# Side-chain changes in a nanobody against the RimO TRAM domain

A protein surface that mixes acidic side chains with exposed hydrophobic ones poses a chemical problem: a binder must cover the nonpolar groups without stranding the charges away from water. The TRAM domain of the ribosomal protein uS12 methylthiotransferase RimO, from Desulfosudis oleivorans, presents such a site, built mostly from β-strands.

Target sequence: AKRVGSREPVLVEEKAEDGLFFGRAWFQAPEVDGDVCFSGAGDYAPGDRVSVRITGASAYDLTGEAQ

Starting nanobody (VHH): QVQLVESGGGLVQPGGSLRLSCVASGFPDYPDVIIRNGWFRQAPGKEREGLSRIVDSRSGYTSYSDSVKGRFTISRDNAKNTVYLQMNSLKPEDTAVYYCARKLIILGRGEIYHYWGQGTQVTVSS

The predicted pose of the binder on its target:
Amino acid sequence: AKRVGSREPVLVEEKAEDGLFFGRAWFQAPEVDGDVCFSGAGDYAPGDRVSVRITGASAYDLTGEAQ
Amino acid sequence: QVQLVESGGGLVQPGGSLRLSCVASGFPDYPDVIIRNGWFRQAPGKEREGLSRIVDSRSGYTSYSDSVKGRFTISRDNAKNTVYLQMNSLKPEDTAVYYCARKLIILGRGEIYHYWGQGTQVTVSS
């Protein structure tokens, strides 16, 4: 996982529930093959850009924490 | 034991419709897990491509690839542990084996686990 531990800008796509969000980093493909699932205390909305520390990775998807 | 079973495939004429089902069973009940389900397909000689995903949450976030957007709809019925793919306006290029997949995301551990079904054949032909 080349990005674990890095801080990446993530474009928020959806709030799944309180404290839980999905978005995409700039390097993820435009198809439905990957996104970022991250936690955060902020009140983020679709279209916001959030700095996310990457905590885990699979072939296509990332997990993280908002900074 | 963990299992995803697809059904609903078959032969259909261009312009027709099919509804695929993916029934999940045997998954452990982990606390604080985020579940995402998806549909993928693979035609002979091609790479597997992602078509649609849905998050098991209140928002029900969904996404679609450009190749199927507007024609395919993903949905879920959690009481039946089932995810569906409604496929309308089918074209010969939609011919492929269709797979459902489930991702378990354990955010606090940075862990993502992938599970795949066996696939169901969809053939769109005159």
């Amino acid at each position: 996982a080349k990005r674990v531990g890095s801080r990446e800008p993530v474009l928020v796509e959806e709030k799944a529930e309180d404290g839980l969000f999905f978005g995409r980093a700039w390097f993820q493909a435009p198809e439905v093959d990957g996104d970022v699932c991250f936690s955060g205390a902020g009140d983020y909305a679709p279209g916001d850009r959030v700095s996310v520390r990457i905590t885990g990775a699979s072939a296509y998807d990332l997990t993280g924490e908002a900074q | 034991q963990v299992q995803l079973v697809e059904s609903g495939g078959g032969l259909v004429q261009p312009g027709g419709s099919l509804r695929l089902s993916c029934v999940a069973s045997g998954f452990p009940d982990y606390p604080d897990v985020i579940i995402r389900n998806g549909w993928f397909r693979q035609a002979p000689g091609k790479e597997r491509e992602g078509l649609s995903r849905i998050v098991d949450s209140r928002s029900g976030y969904t996404s679609y690839s450009d190749s199927v957007k507007g024609r395919f709809t993903i949905s879920r019925d959690n009481a039946k542990n089932t995810v569906y793919l409604q496929m309308n306006s089918l074209k010969p290029e939609d011919t492929a084996v269709y797979y459902c997949a489930r991702k378990l995301i354990i955010l606090g551990r940075g862990e993502i686990y992938h599970y795949w079904g066996q696939g169901t054949q969809v053939t769109v032909s005159s």

Every structure and binding outcome below was computed, and none was measured. Each variant was compared with the parent, meaning the best design up to that point. Residues are numbered sequentially along each chain, without an antibody numbering scheme, and all changes are in the binder.

1. R58→K left the binder about as potent as the parent in the prediction. The CDR2 arginine had no stable partner, and lysine only grazed target E17, so there was apparently little to gain or lose.

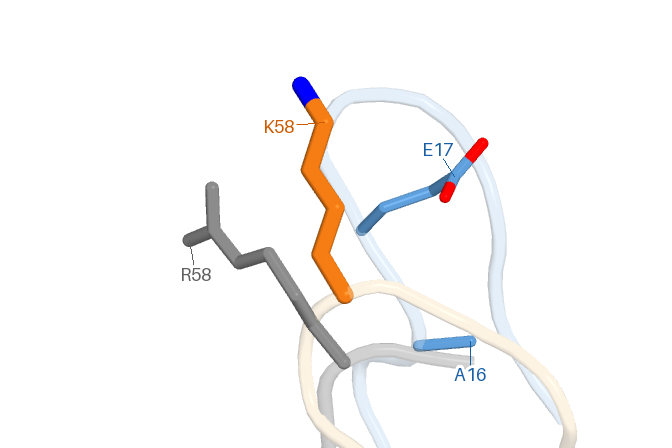
R58→K beside target A16 and E17, with the old side chain gray, the new one orange and target residues blue. These views use one predicted model apiece and draw its polar contacts as dashes; only those that persist from model to model count as bonds in the text.

2. Here I34→P was examined, and predicted binding was diminished. The CDR1 isoleucine had rested against target L20, whereas the variant could not be placed reliably on the target. Proline restricts the backbone and may have distorted the loop.

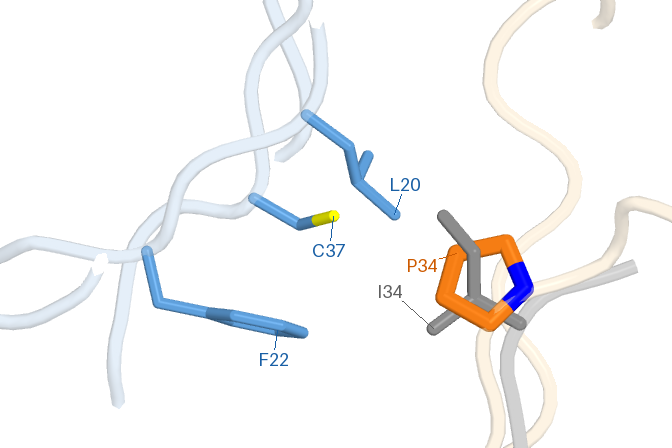
I34→P with target L20, F22 and C37.

3. In silico, I105→F raised affinity, and this variant became the parent. In CDR3, isoleucine had reached target F22 and C37; the ring also reached D35, D61 and T63, probably covering the sheet more fully. Binder I34 gained contact with target F22 and C37, and binder K103 hydrogen-bonded to the backbone of target D33.

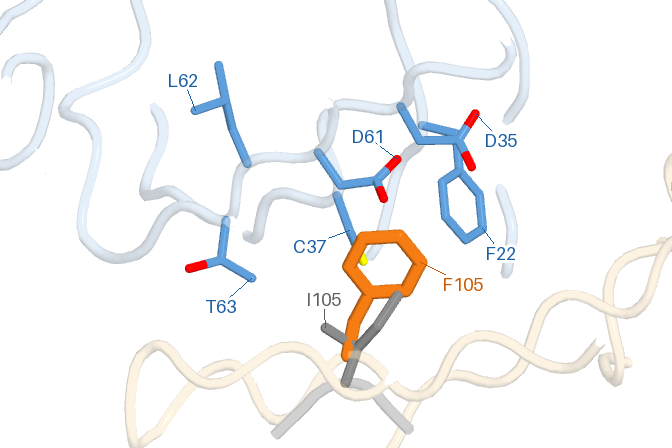
I105→F with target F22, D35, C37, D61 and T63.

4. Y61→G rendered the binder about equally potent in the model and was not adopted. The CDR2 tyrosine had leaned on target E14, which glycine scarcely reached, suggesting that the ring contributed little overall.

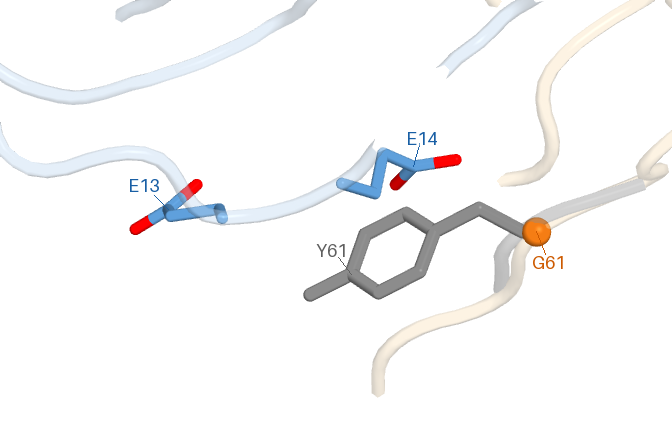
Y61→G beside target E13 and E14.

5. When R36→K/I112→D was examined, predicted binding was greatly diminished, and no reliable complex emerged. R36 in CDR1 had formed a salt bridge with target D35 and lain against F22, while I112 in CDR3 had covered target A57, S58 and D61 to T63. An aspartate near target D61 could be repelled, but the two changes were not separated.

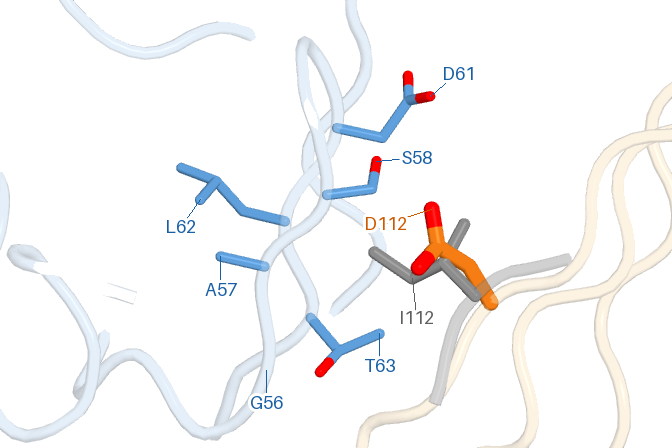
I112→D, with the variant laid onto the parent's pose, near target A57, S58, D61, L62 and T63.

6. In silico, F105→K/E111→V lowered affinity sharply and left the binding orientation uncertain. Of these CDR3 residues, E111 had only brushed target T63, whereas F105 had lain across the sheet. Replacing that ring with a charge was the likelier cause, though it was not tested alone.

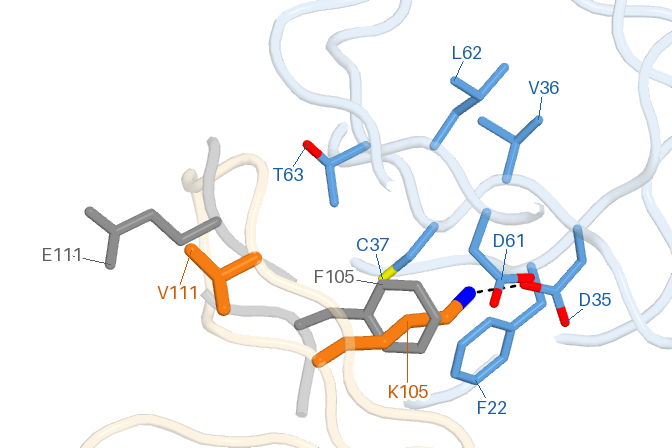
F105→K/E111→V with target F22, D35, C37, D61 and T63.

7. V55→T/Y61→G was predicted to make the binder more potent, and both CDR2 changes were carried forward. Threonine kept valine's contact with target F22 and added packing and a hydrogen bond to E14. The backbone of binder G61 also bonded to E14, while binder R53 lost its salt bridge to target D35. Since Y61→G alone had been neutral, the new hydroxyl probably mattered, perhaps in concert with the glycine.

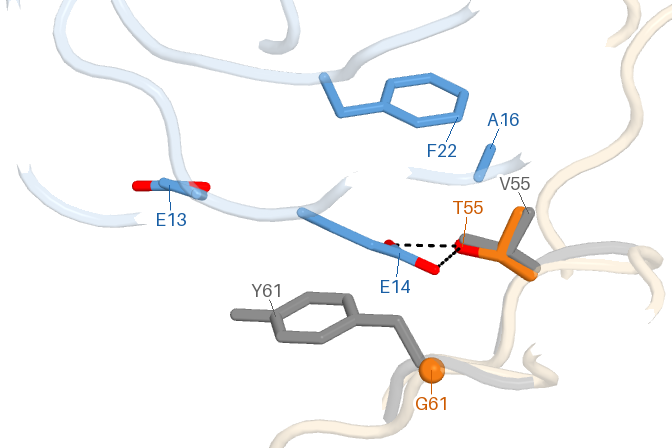
V55→T/Y61→G with target E13, E14, A16 and F22.

8. Here S57→T/G61→Y was examined. Predicted binding was essentially unaffected, and the parent stayed. In CDR2, threonine preserved serine's hydrogen bond to the backbone of target A16, and tyrosine replaced the bond to target E14 with packing. Binder R53 gained salt bridges to target E13, D33 and D35, while binder S59 lost its bond to the target K15 backbone, possibly an even trade.

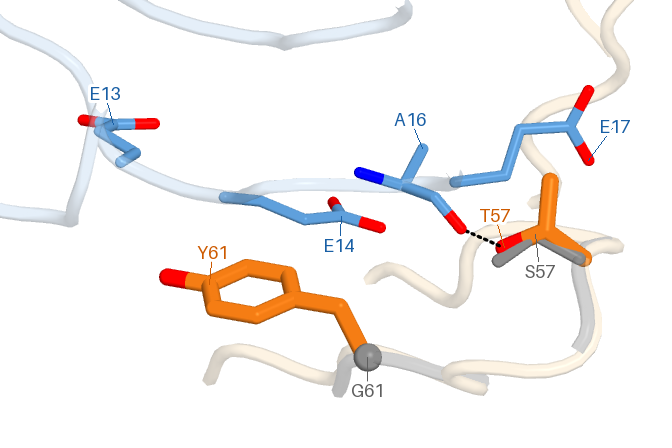
S57→T/G61→Y with target E13, E14, A16 and E17.

9. In silico, R36→M/R53→F lowered affinity greatly, with no dependable placement of the binder. R36 had paired with target E14 and D35, and R53 with E14, although it also lay near target R24. Removing both positive charges plausibly left this acidic patch short of partners.

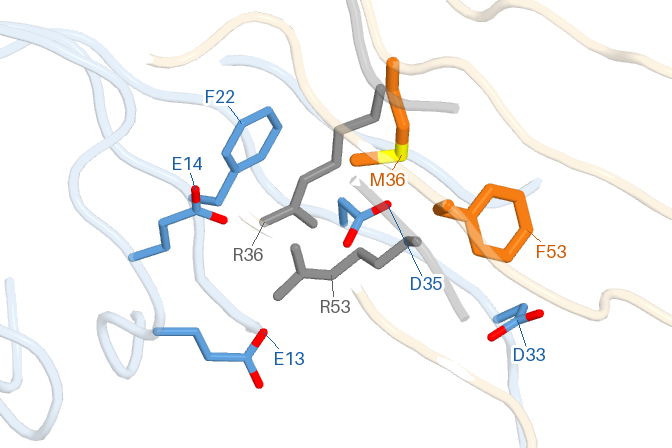
R36→M/R53→F with target E13, E14, F22, D33 and D35.

10. S59→W/G110→Y left modelled potency about level and was not kept. Tryptophan exchanged serine's hydrogen bonds for packing along target K15 to E17 and a backbone-to-backbone bond with A16. The CDR3 tyrosine met target T55, and binder R58 gained backbone bonds. However, binder I34 and L107 lost contact with target C37 and T63, respectively, which may have offset the gains.

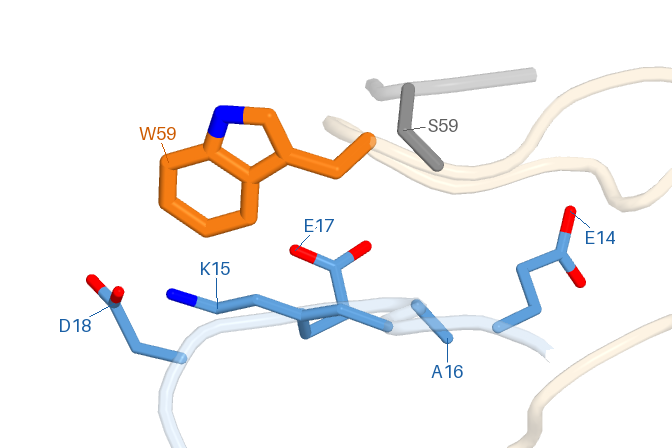
S59→W beside target K15, A16 and E17.

11. When R53→S/I112→V was examined, predicted binding was diminished. Serine lost the salt bridge to target E14 and found no lasting replacement. The shorter valine kept target S58 and D61 but gave up A57, L62 and T63. Either loss could have contributed.

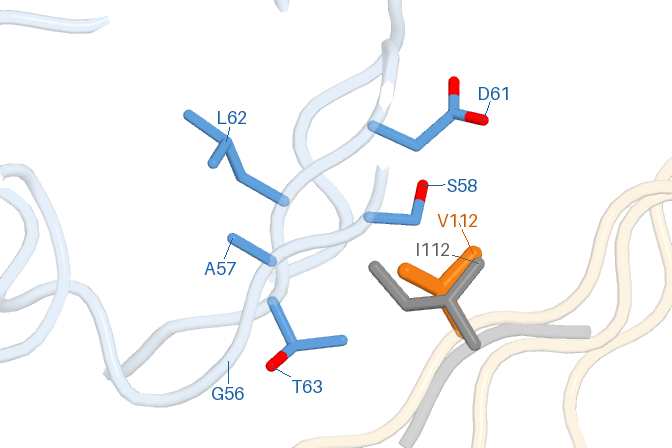
I112→V with target A57, S58, D61, L62 and T63.

12. In silico, G61→N/I112→Y lowered affinity sharply, and the binder shifted on the target. Asparagine touched target E14 without glycine's backbone bond. Tyrosine moved onto target F22, C37 and D35, hydrogen-bonding to the last, while binder F105 lost F22. The two rings may have competed for the same surface.

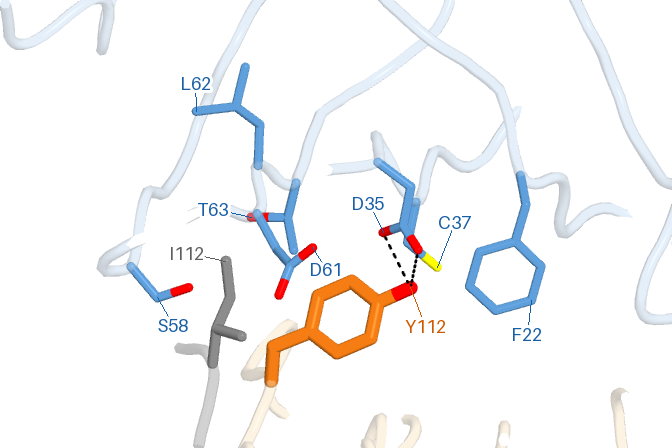
I112→Y with target F22, D35, C37 and D61.

13. I34→T/R53→Y was predicted to leave the binder about equally potent, so the parent stood. Threonine, β-branched like isoleucine, still met target L20, F22 and C37. Tyrosine traded the salt bridge with target E14 for a hydrogen bond to E13, with which binder R36 now also paired. A charge at position 53 thus seemed dispensable in this setting.

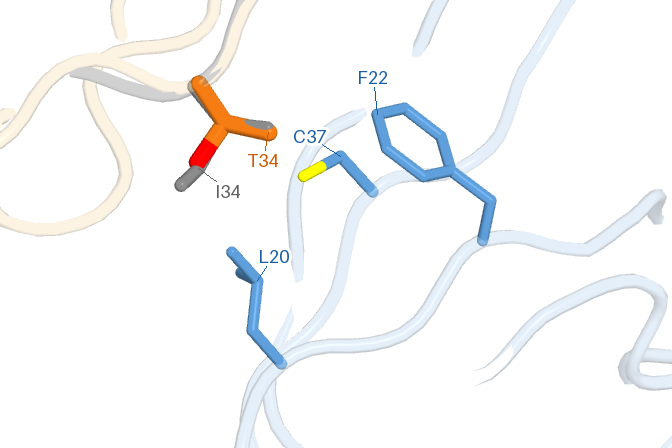
I34→T with target L20, F22 and C37.

14. Here R53→F/E111→R was examined, and computed binding was diminished. Phenylalanine touched target V32 but offered E14 no polar partner, while position 111 still only skimmed target T63. The contacts pointed toward position 53, although the charge reversal could have acted at a distance.

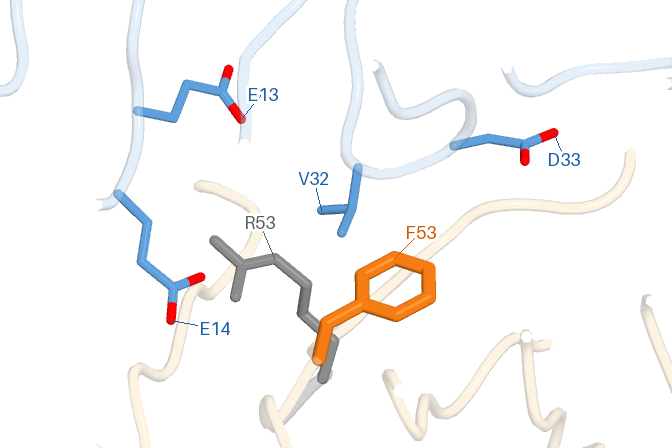
R53→F with target E13, E14, V32 and D33.

15. In silico, R36→K/T55→D lowered affinity greatly. Lysine retained the salt bridges to target E14 and D35, though it no longer packed against D35. Aspartate put a negative charge beside E14, where threonine had donated a hydrogen bond, and binder G61 lost its bond there too. Repulsion was a plausible cause, but the lysine may have shared the cost.

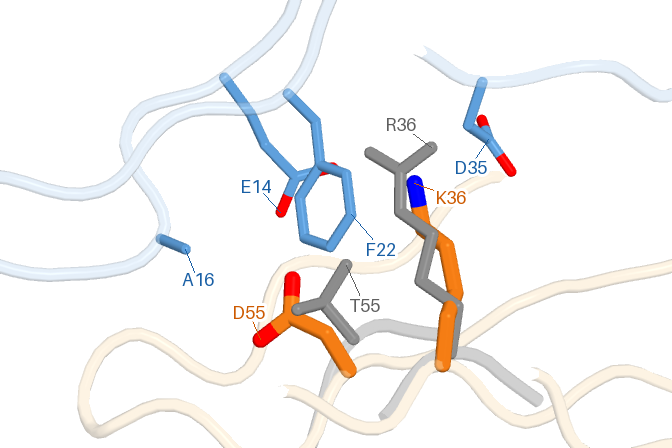
R36→K/T55→D with target E14, A16, F22 and D35.

16. R36→A rendered the binder far less potent in the prediction. Alanine lost the salt bridges to target E14 and D35 and the contact with F22, and binder S57 and S59 lost bonds to the target backbone. This single change showed the value of the arginine, which a new bridge from binder R53 to D35 did not replace.

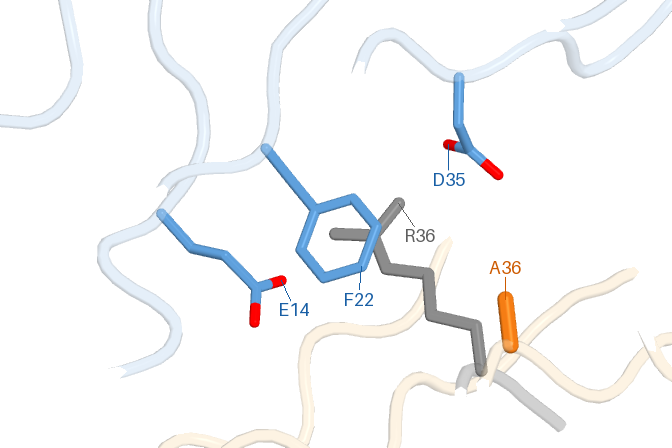
R36→A with target E14, F22 and D35.

17. When R36→M/L107→V was examined, predicted binding was diminished. Methionine still lay against target F22 and D35 but could form no salt bridges. In CDR3, valine kept target C37 and F38 and exchanged T63 for L20. The decline was smaller than with R36→A, suggesting that a long side chain at position 36 helped even without a charge, though the second change clouded the comparison.

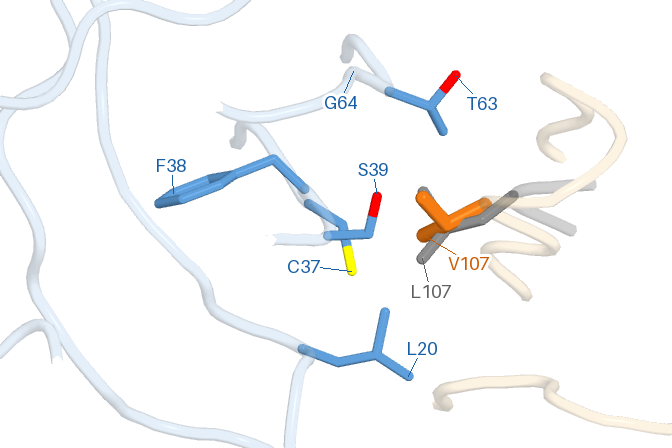
L107→V with target L20, C37, F38 and T63.

18. In silico, I34→V/G108→S raised affinity, and both changes were kept. Valine touched target L20, F22 and C37 just as isoleucine had, and position 108 in CDR3 had no persistent target contact before or after. The contacts did not explain the gain.

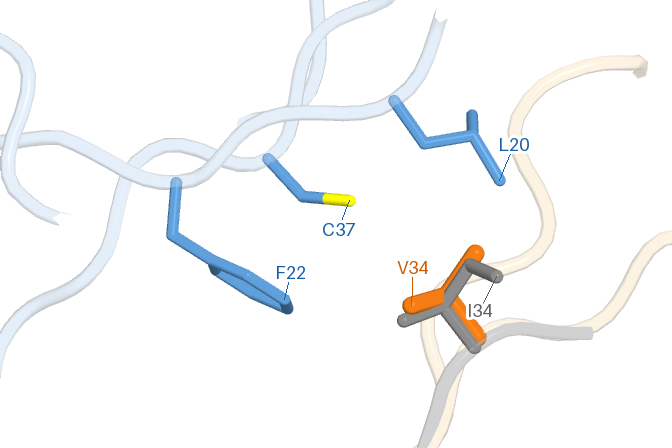
I34→V with target L20, F22 and C37.

Variant 18 was the best design overall, carrying I34→V/V55→T/Y61→G/I105→F/G108→S. Its predicted binding ranked far above that of the starting nanobody, and its interface was modelled with confidence.

Final sequence: QVQLVESGGGLVQPGGSLRLSCVASGFPDYPDVVIRNGWFRQAPGKEREGLSRITDSRSGGTSYSDSVKGRFTISRDNAKNTVYLQMNSLKPEDTAVYYCARKLFILSRGEIYHYWGQGTQVTVSS

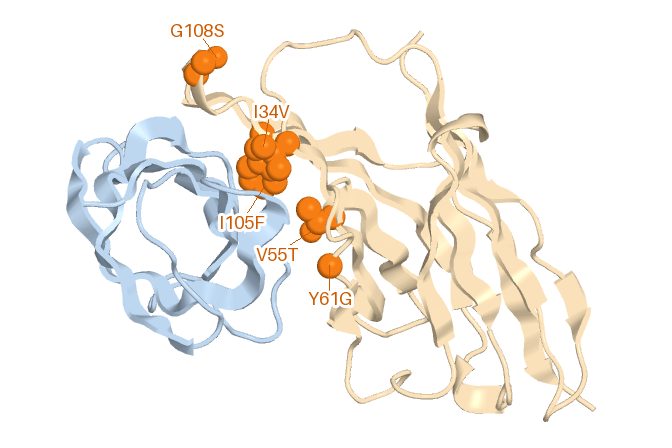
The whole final complex, with the target pale blue, the binder pale orange and the side chains that differ from the start as orange spheres.

Against this target, the predictions favor hydrophobic cover for the sheet together with polar partners for its acids. The cover comes from an aromatic ring at binder position 105 over target F22 and C37, a compact β-branched residue at 34 near target L20, leucine at 107 on target C37 and F38, and isoleucine at 112 along target D61 to T63.

For the acids, they favor arginine at binder position 36, bridging target E14 and D35, and a small hydrogen-bond donor at 55 facing E14. Position 53 appears to suit a long side chain with a charged or polar tip. Binder K103, never varied, pairs with target D33, D35 and D61, while binder positions 57 and 59 hold the target backbone and tolerate some substitution.

The predictions argue against proline at binder position 34 and against truncating R36. With less certainty, because these changes came in pairs, they also disfavor acids at 55 or 112, lysine at 105, serine or phenylalanine at 53, and a smaller or much bulkier residue at 112.